# Mutating a minibinder against an archaeal GYD domain protein

The site on this archaeal GYD domain-containing protein posed a mixed chemical problem. A helix with mostly small side chains lay beside a strand with exposed backbone groups, and hydrophobic, hydroxyl-bearing and acidic residues sat close together. Burying nonpolar surface is generally favorable, but stripping water from polar groups is costly unless they find new partners.

Target sequence: MLFVSQLRVMPGQLDEATRLFKRPRLPNNVMVHEFFALFGKPDAIVIFEAPDASTAADFVTQFSHVAETITSLALPIEELKWTSPA

Starting sequence of the 67-residue helical minibinder: MSRRNRRAMIYILEQLADSAAQVGQLEFARSTLDRLREVVEEGGPEFRDLLEMVEAAYERYRRAAAQ

Predicted structure:
């Protein structure tokens, strides 16, 4: 399953966040596809695969002491089925 | 699991459940909600006030599933 996490580095944590983003721990069955630093906000984006929500959350939790995180399940656009309210 | 890590896990699981429900991944959203509740309950009394958040997340899921 594919996930995207947006990372906004907390004040005063840039050095530690940079070190961690360059060498994150990978739980079993996690594969990082892309990890970008941005010249804007959020400060970084990671695109990764994990088998379930718990494994995805385990991976992202390591960033929680240095960054605010927003994590979403991602779908290839052709799989998209919106359940929009009227 | 440390209290800080548990709080981070809870926040991430809620985000995942809601985003999955919005895109119609209802089996994943439901299994994520069940895990979210387990993580809150395992935290004991200091996390008990988060059960209202868990119930609200289930309600959002039910509304998405009914569409």
């Amino acid at each position: 399953m594919l996930f995207v996490s947006q990372l906004r580095v907390m004040p005063g944590q840039l050095d530690e966040a940079t070190r961690l983003f360059k060498r994150p721990r990978l739980p079993n069955n996690v594969m990082v596809h892309e990890f970008f630093a941005l010249f804007g906000k959020p400060d970084a984006i990671v695109i990764f695969e994990a088998p379930d929500a718990s494994t995805a959350a385990d991976f992202v939790t390591q960033f929680s002491h240095v960054a605010e995180t927003i994590t979403s399940l991602a779908l290839p656009i052709e799989e998209l089925k919106w359940t929009s309210p009227a | 699991m440390s209290r800080r890590n548990r709080r981070a896990m809870i926040y991430i699981l809620e985000q995942l459940a809601d985003s999955a429900a919005q895109v119609g991944q209802l089996e994943f959203a439901r299994s994520t909600l069940d895990r979210l509740r387990e993580v809150v309950e395992e935290g004991g009394p200091e996390f008990r006030d988060l059960l209202e958040m868990v119930e609200a997340a289930y309600e959002r899921y039910r509304r998405a599933a009914a569409q």

All structures and effects on binding described here were computed by a predictive model, not measured in a laboratory. Each trial mutated the best binder so far, called the parent, and was compared with it. Target residues are labelled as such; all others belong to the binder.

1. Phe28 to Arg was paired with Gln67 to Arg. Phe28, in helix 2, lay against target Met1, Phe3, Ala53 and Leu73, while the terminal Gln67 only brushed the target's tail. Predicted affinity was lower, and the variant could not be placed reliably. A charge in that hydrophobic patch was the likelier cause, though neither mutation was tested alone.

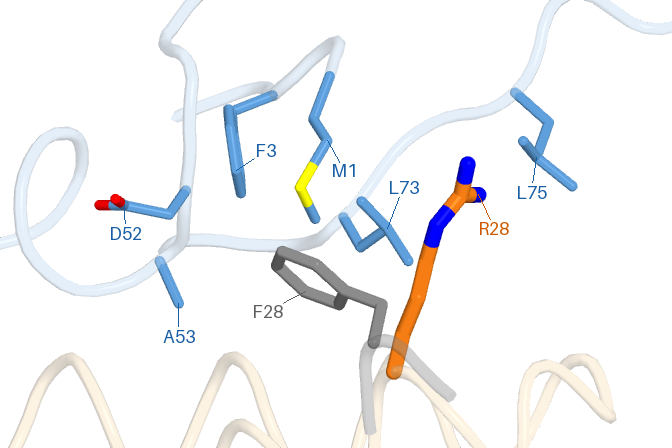
Phe28 to Arg, with the old side chain gray, the new one orange, and target residues including Met1, Phe3 and Leu73 blue. Here and below, any dashes link polar atoms that lie close in one sampled model; the text follows the consensus of the predictions, so the two can differ.

2. Ala20 to Phe, at a helix 1 position that grazed target Leu73, accompanied Phe28 to Gln at the hydrophobic patch. Predicted affinity was essentially unchanged, and the parent was kept. Gln28 only skimmed target Met1, but Phe20 settled against target Met1 and Leu73. The new ring may have compensated for the lost one.

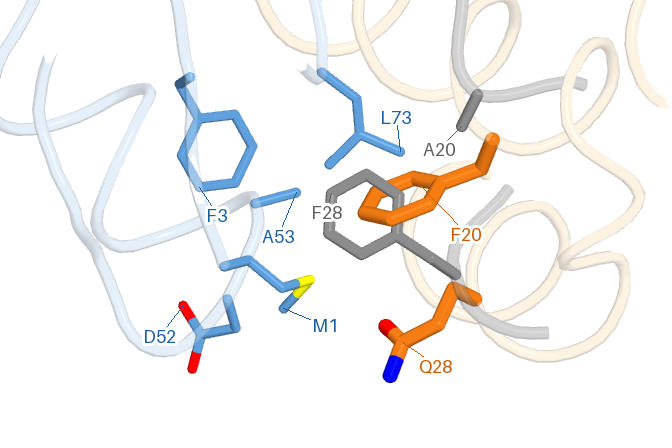
Phe28 to Gln and Ala20 to Phe near target Met1, Phe3 and Leu73.

3. Ile12 to Phe enlarged a helix 1 residue that touched target Ala57, Val60, Thr61 and Thr71. The predicted effect was negative. The ring reached target Ala56 and left target Thr61, while binder Asn5, Met9 and Leu13 each lost a contact with the target helix. Its bulk probably nudged these neighbors away.

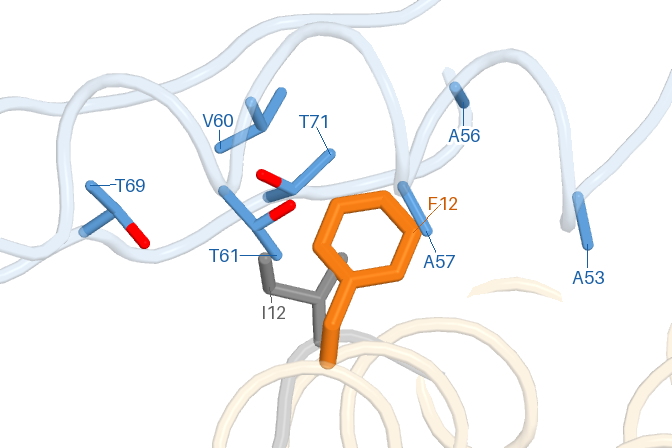
Ile12 to Phe among target Ala56, Ala57, Val60 and Thr71.

4. Tyr11 to Val, Leu13 to Met and Ser19 to Ile all fell in helix 1. Tyr11 and Ser19 hydrogen-bonded to the backbone of target Thr69 and Leu73, respectively, and Leu13 covered target Ala53 and Ala57. The set was expected to reduce affinity. No dependable complex emerged, but losing the hydroxyls that bonded to the strand was a plausible reason.

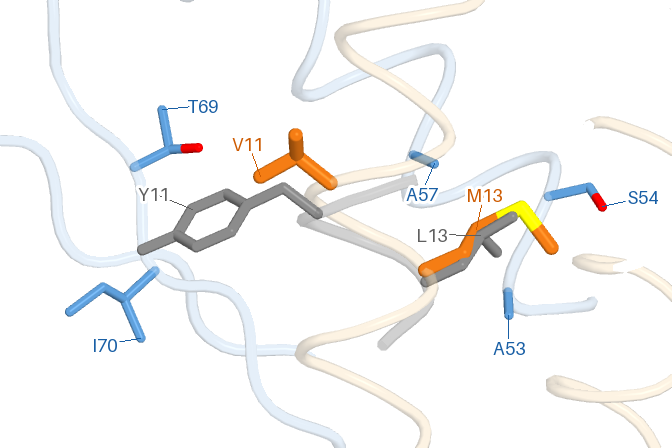
Leu13 to Met and Tyr11 to Val beside target Ala53, Ala57 and Thr69.

5. Leu16 to Ile, Gln25 to Glu and Arg35 to Gln came together. Leu16, in helix 1, contacted target Phe3, Ala53, Thr71 and Ser72; the loop residue Gln25 touched target Leu73; and Arg35, in helix 2, hydrogen-bonded to target Ser54. Predicted affinity was much higher, and this variant became the parent. Ile16 kept target Phe3, Ala53 and Thr71, Glu25 added target Leu75, and Gln35 bonded to both the side chain and backbone of target Ser54. A closer overall fit seemed likely, but no single mutation could be credited.

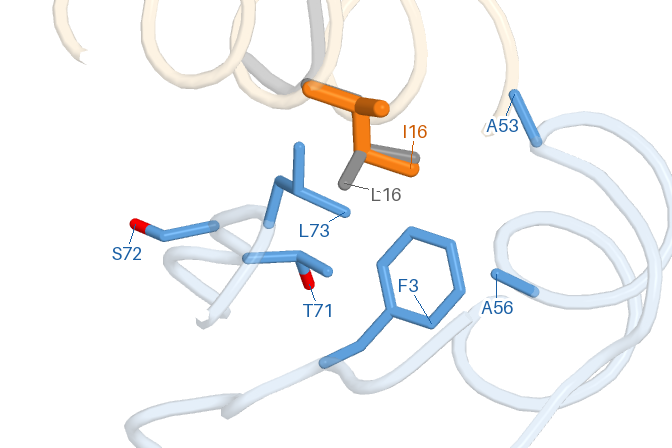
Leu16 to Ile facing target Phe3, Ala53, Thr71 and Ser72.

6. Leu13 to Ile, Gln15 to Thr and Val23 to Leu altered helix 1. Leu13 rested on target Ala53 and Ala57, Gln15 touched target Ile70 and bonded to the backbone of target Thr71, and Val23 met target Leu75 and Leu80. The predicted effect was strongly negative. Ile13 lost target Ala53, Leu23 traded target Leu80 for Leu73, and Thr15 appeared too short to keep the hydrogen bond. Any of these could have contributed.

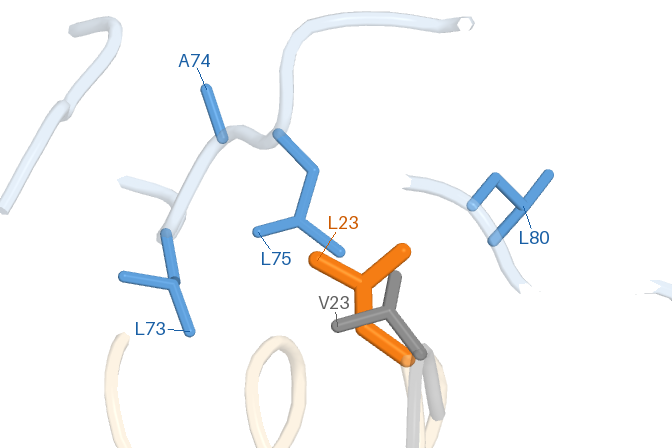
Val23 to Leu near target Leu73, Leu75 and Leu80.

7. Leu13 to Gln, Gln15 to Lys and Phe28 to Asp changed residues facing the target's helix alanines, strand backbone and hydrophobic patch, respectively. Together they were expected to reduce affinity greatly. The binder's placement became uncertain, perhaps because polar groups now faced nonpolar surfaces and Asp28 would have sat near the like-charged target Asp52.

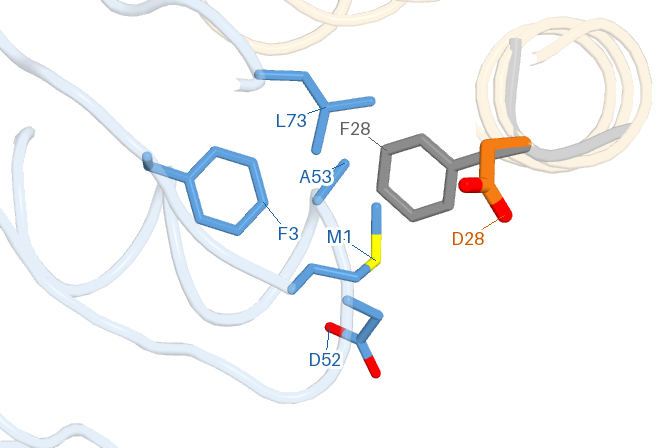
Phe28 to Asp with target Met1, Phe3, Asp52 and Leu73.

8. Gln15 to Asn shortened the amide bonded to target Thr71, and Ala20 to Ile enlarged a residue touching target Leu73. Predicted affinity was far lower. With no trustworthy arrangement to inspect, insufficient reach at position 15 and crowding at position 20 both remained conjectures.

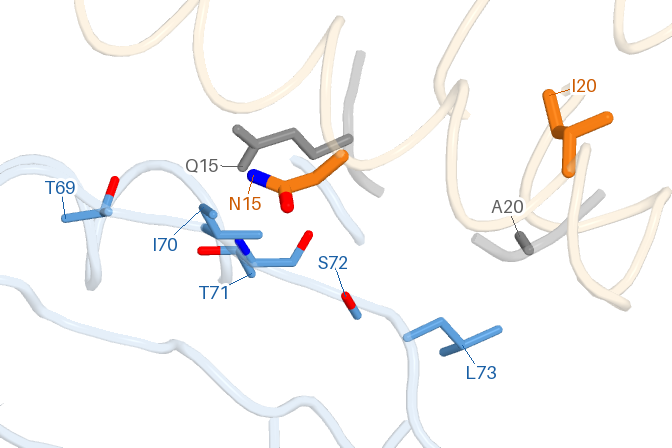
Gln15 to Asn and Ala20 to Ile, laid onto the parent's pose beside target Thr69 through Leu73.

9. Met9 to Lys replaced a helix 1 residue lying against target Ala57 and Asp58. The predicted effect was positive, and Lys9 was carried forward. It kept contact with target Ala57, hydrogen-bonded to target Ser54 and formed a salt bridge with target Asp58. Lysine probably suited this spot because its hydrocarbon stem could stand in for methionine while its amine paired with the acid.

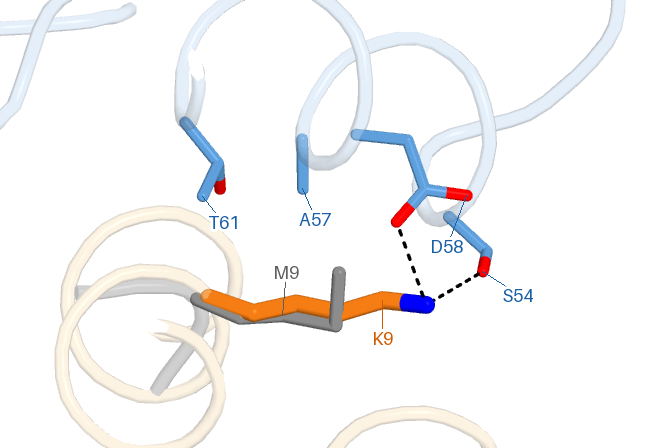
Met9 to Lys beside target Ser54, Ala57 and Asp58.

10. Arg4 to Gln, Ala8 to Glu and Gln15 to Leu were combined in helix 1. Arg4 grazed target His65, Ala8 grazed target Thr61 and Ser64, and Gln15 bonded to the strand. Predicted affinity was much lower. Gln4 had no lasting contact, Glu8 met target Ser64, and binder Ile12 and Val23 lost contacts. Leu15 could not hydrogen-bond through its side chain, which may have loosened the helix along the strand.

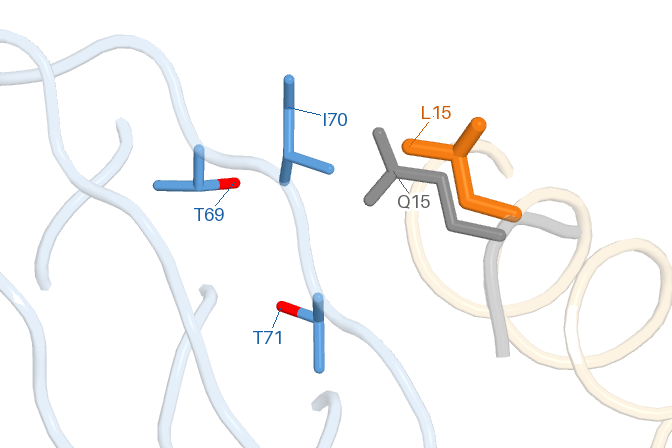
Gln15 to Leu opposite target Thr69, Ile70 and Thr71.

11. Ile16 to Val, Ala20 to Ile and Phe28 to Ile reshaped the group covering target Met1, Phe3, Ala53, Thr71 and Leu73. A large negative effect was predicted. Ile20 still touched target Leu73, but Val16 lost target Ala53 and Ile28 merely brushed target Met1. The smaller side chains probably left the patch underfilled, with Ile20 unable to compensate as Phe20 seemed to in trial 2.

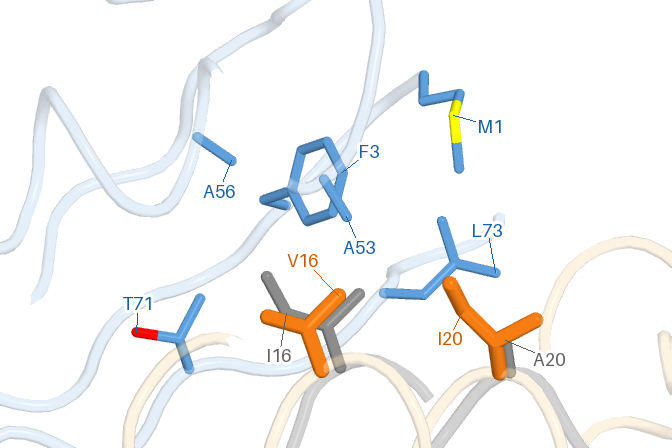
Ile16 to Val and Ala20 to Ile near target Phe3, Ala53 and Leu73.

12. Ser19 to Val changed a residue that touched target Ser72 and hydrogen-bonded to the backbone of target Leu73. This was expected to reduce affinity. Val19 kept only a faint contact with target Ser72, and binder Ile12, Ile16 and Val23 each lost some packing. The hydroxyl apparently helped hold helix 1 against the strand.

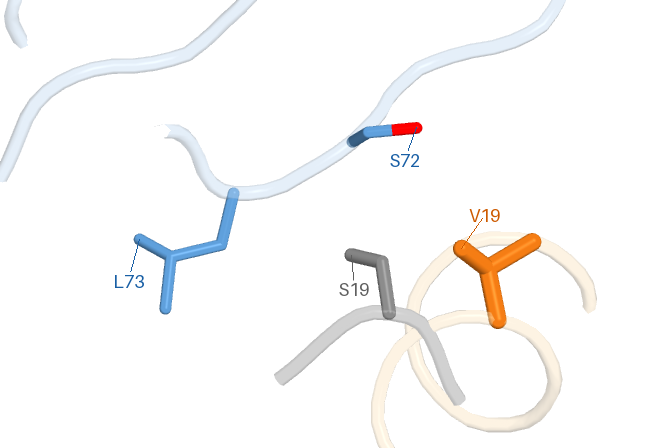
Ser19 to Val next to target Ser72 and Leu73.

13. Ile16 to Phe came with Glu25 to Asp. Ile16 sat against target Phe3, Ala53 and Thr71, and Glu25 lay along target Leu73 and Leu75. Predicted affinity was far lower, and the modelled complex was too uncertain to show why. The ring may have been too large for its space, or aspartate too short to reach the leucines.

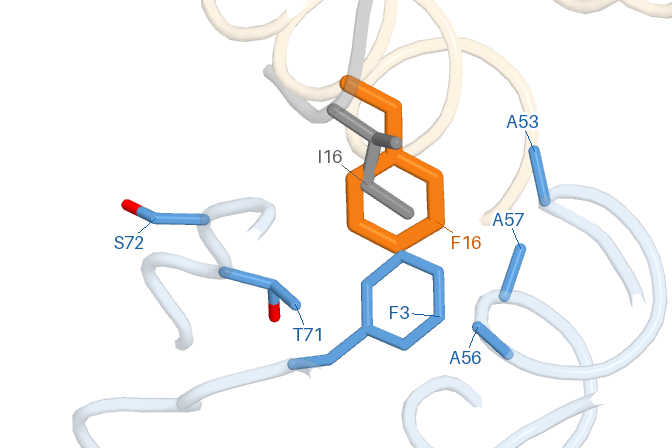
Ile16 to Phe among target Phe3, Ala53, Ala56 and Thr71.

14. Phe28 to Leu and Thr32 to Tyr altered helix 2, where Phe28 covered the hydrophobic patch and Thr32 touched target Ala53. The predicted effect was sharply negative. Leu28 retained only target Met1, and Tyr32 met target Met1 and Ala53. Neither reached target Phe3 or Leu73, suggesting that a ring one turn along was a poor substitute.

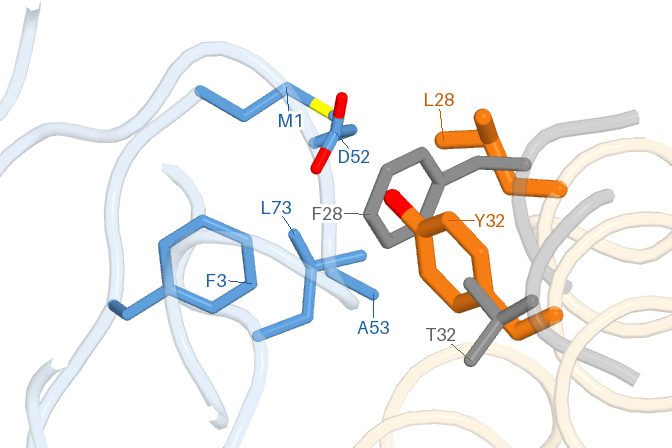
Phe28 to Leu and Thr32 to Tyr with target Met1, Phe3, Ala53 and Leu73.

15. Gln35 to Arg restored the starting residue where glutamine bonded to the backbone of target Ser54. Predicted affinity hardly changed, and Gln35 stayed. Arg35 made only glancing contact with that serine, so the bond seemed to matter little. By inference, the gain in trial 5 owed more to Ile16, Glu25 or both.

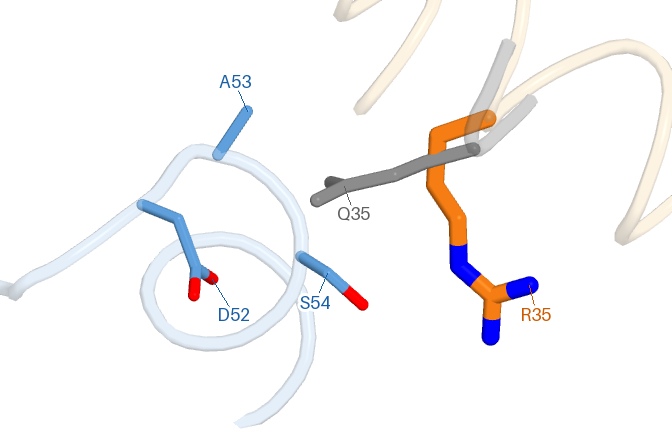
Gln35 to Arg near target Asp52, Ala53 and Ser54.

16. Leu13 to Asp changed the side chain covering target Ala53 and Ala57. The mutation was expected to reduce affinity severely. Asp13 scarcely reached the alanines, and binder Gln35 lost its hold on target Ser54. A short carboxylate probably paid the cost of shedding water without supplying leucine's hydrophobic cover.

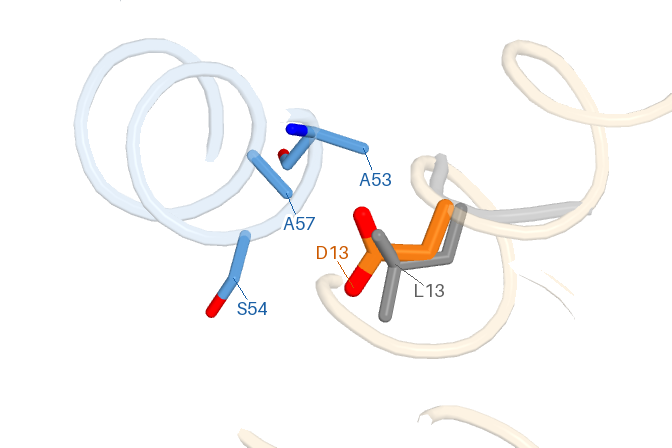
Leu13 to Asp facing target Ala53, Ser54 and Ala57.

17. Ile12 to Thr was paired with Ala21 to Ile in helix 1. Ile12 contacted target Ala57, Val60 and Thr71, whereas Ala21 had no consistent partner on the target. Predicted affinity was higher, and both mutations entered the parent. Thr12 kept the same partners and Ile21 stayed off the interface, so the contacts did not explain the gain.

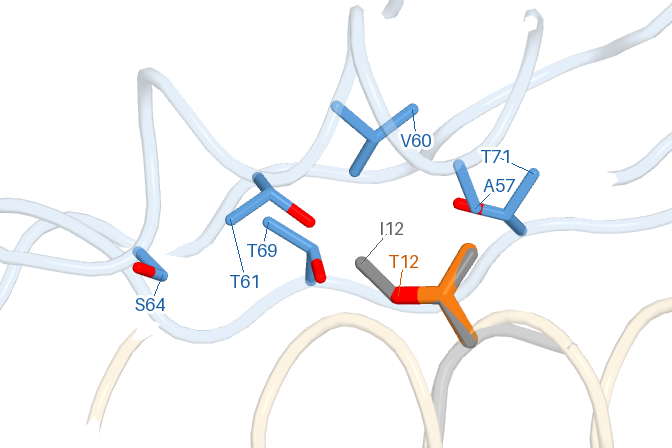
Ile12 to Thr beside target Ala57, Val60 and Thr71.

18. Ala8 to Leu, Thr12 to Leu and Gln35 to Arg were made together. Ala8 skimmed target Thr61 and Ser64, Thr12 touched target Ala57, Val60 and Thr71, and Gln35 bonded to target Ser54. Much lower affinity was predicted. Leu8 engaged its target neighbors more fully, but Leu12 lost target Thr71, Arg35 lacked the hydrogen bond, and binder Asn5, Lys9 and Leu13 lost packing against the target helix. Since Arg35 alone had been neutral, the leucines probably wedged the helices apart, echoing trial 3.

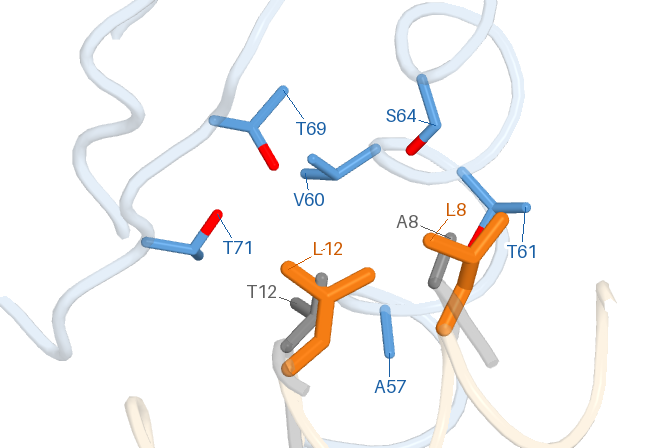
Thr12 to Leu and Ala8 to Leu near target Val60, Thr61, Ser64 and Thr71.

The best design came from trial 17 and carried Met9 to Lys, Ile12 to Thr, Leu16 to Ile, Ala21 to Ile, Gln25 to Glu and Arg35 to Gln. Its predicted affinity was much higher than the starting design's, and its interface was modelled with confidence.

Final sequence: MSRRNRRAKIYTLEQIADSAIQVGELEFARSTLDQLREVVEEGGPEFRDLLEMVEAAYERYRRAAAQ

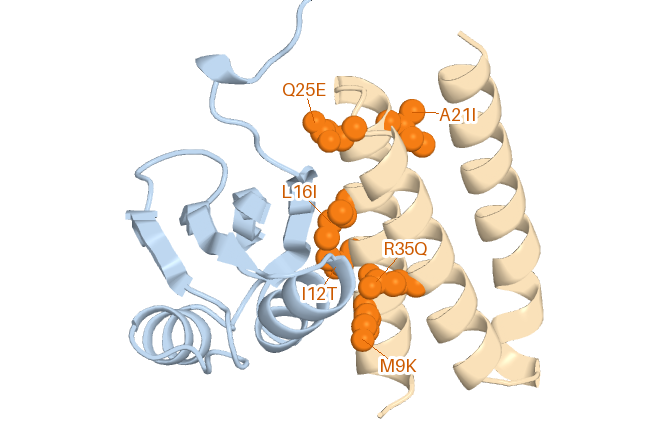
The whole final complex, with the target pale blue, the binder pale orange and side chains that differ from the start as orange spheres.

Overall, the predictions favored a closely fitted hydrophobic center with polar contacts at its edges. In the center, they favored Leu13 over target Ala53 and Ala57, Ile16 against target Phe3, and an aromatic ring on target Met1 and Leu73, supplied by Phe28 or possibly Phe20. Along the target strand, they favored side chains able to hydrogen-bond to backbone: Ser19 and, judging only from combined mutations, Gln15. Lys9 was preferred to methionine opposite target Asp58. Position 12 suited a compact branched residue such as threonine or isoleucine, while position 35 accepted glutamine or arginine. The predictions argued against charge at positions 13 and 28, extra bulk at 12 and probably at 8 and 16, and giving up the hydrogen bonds from positions 15 and 19 to the strand.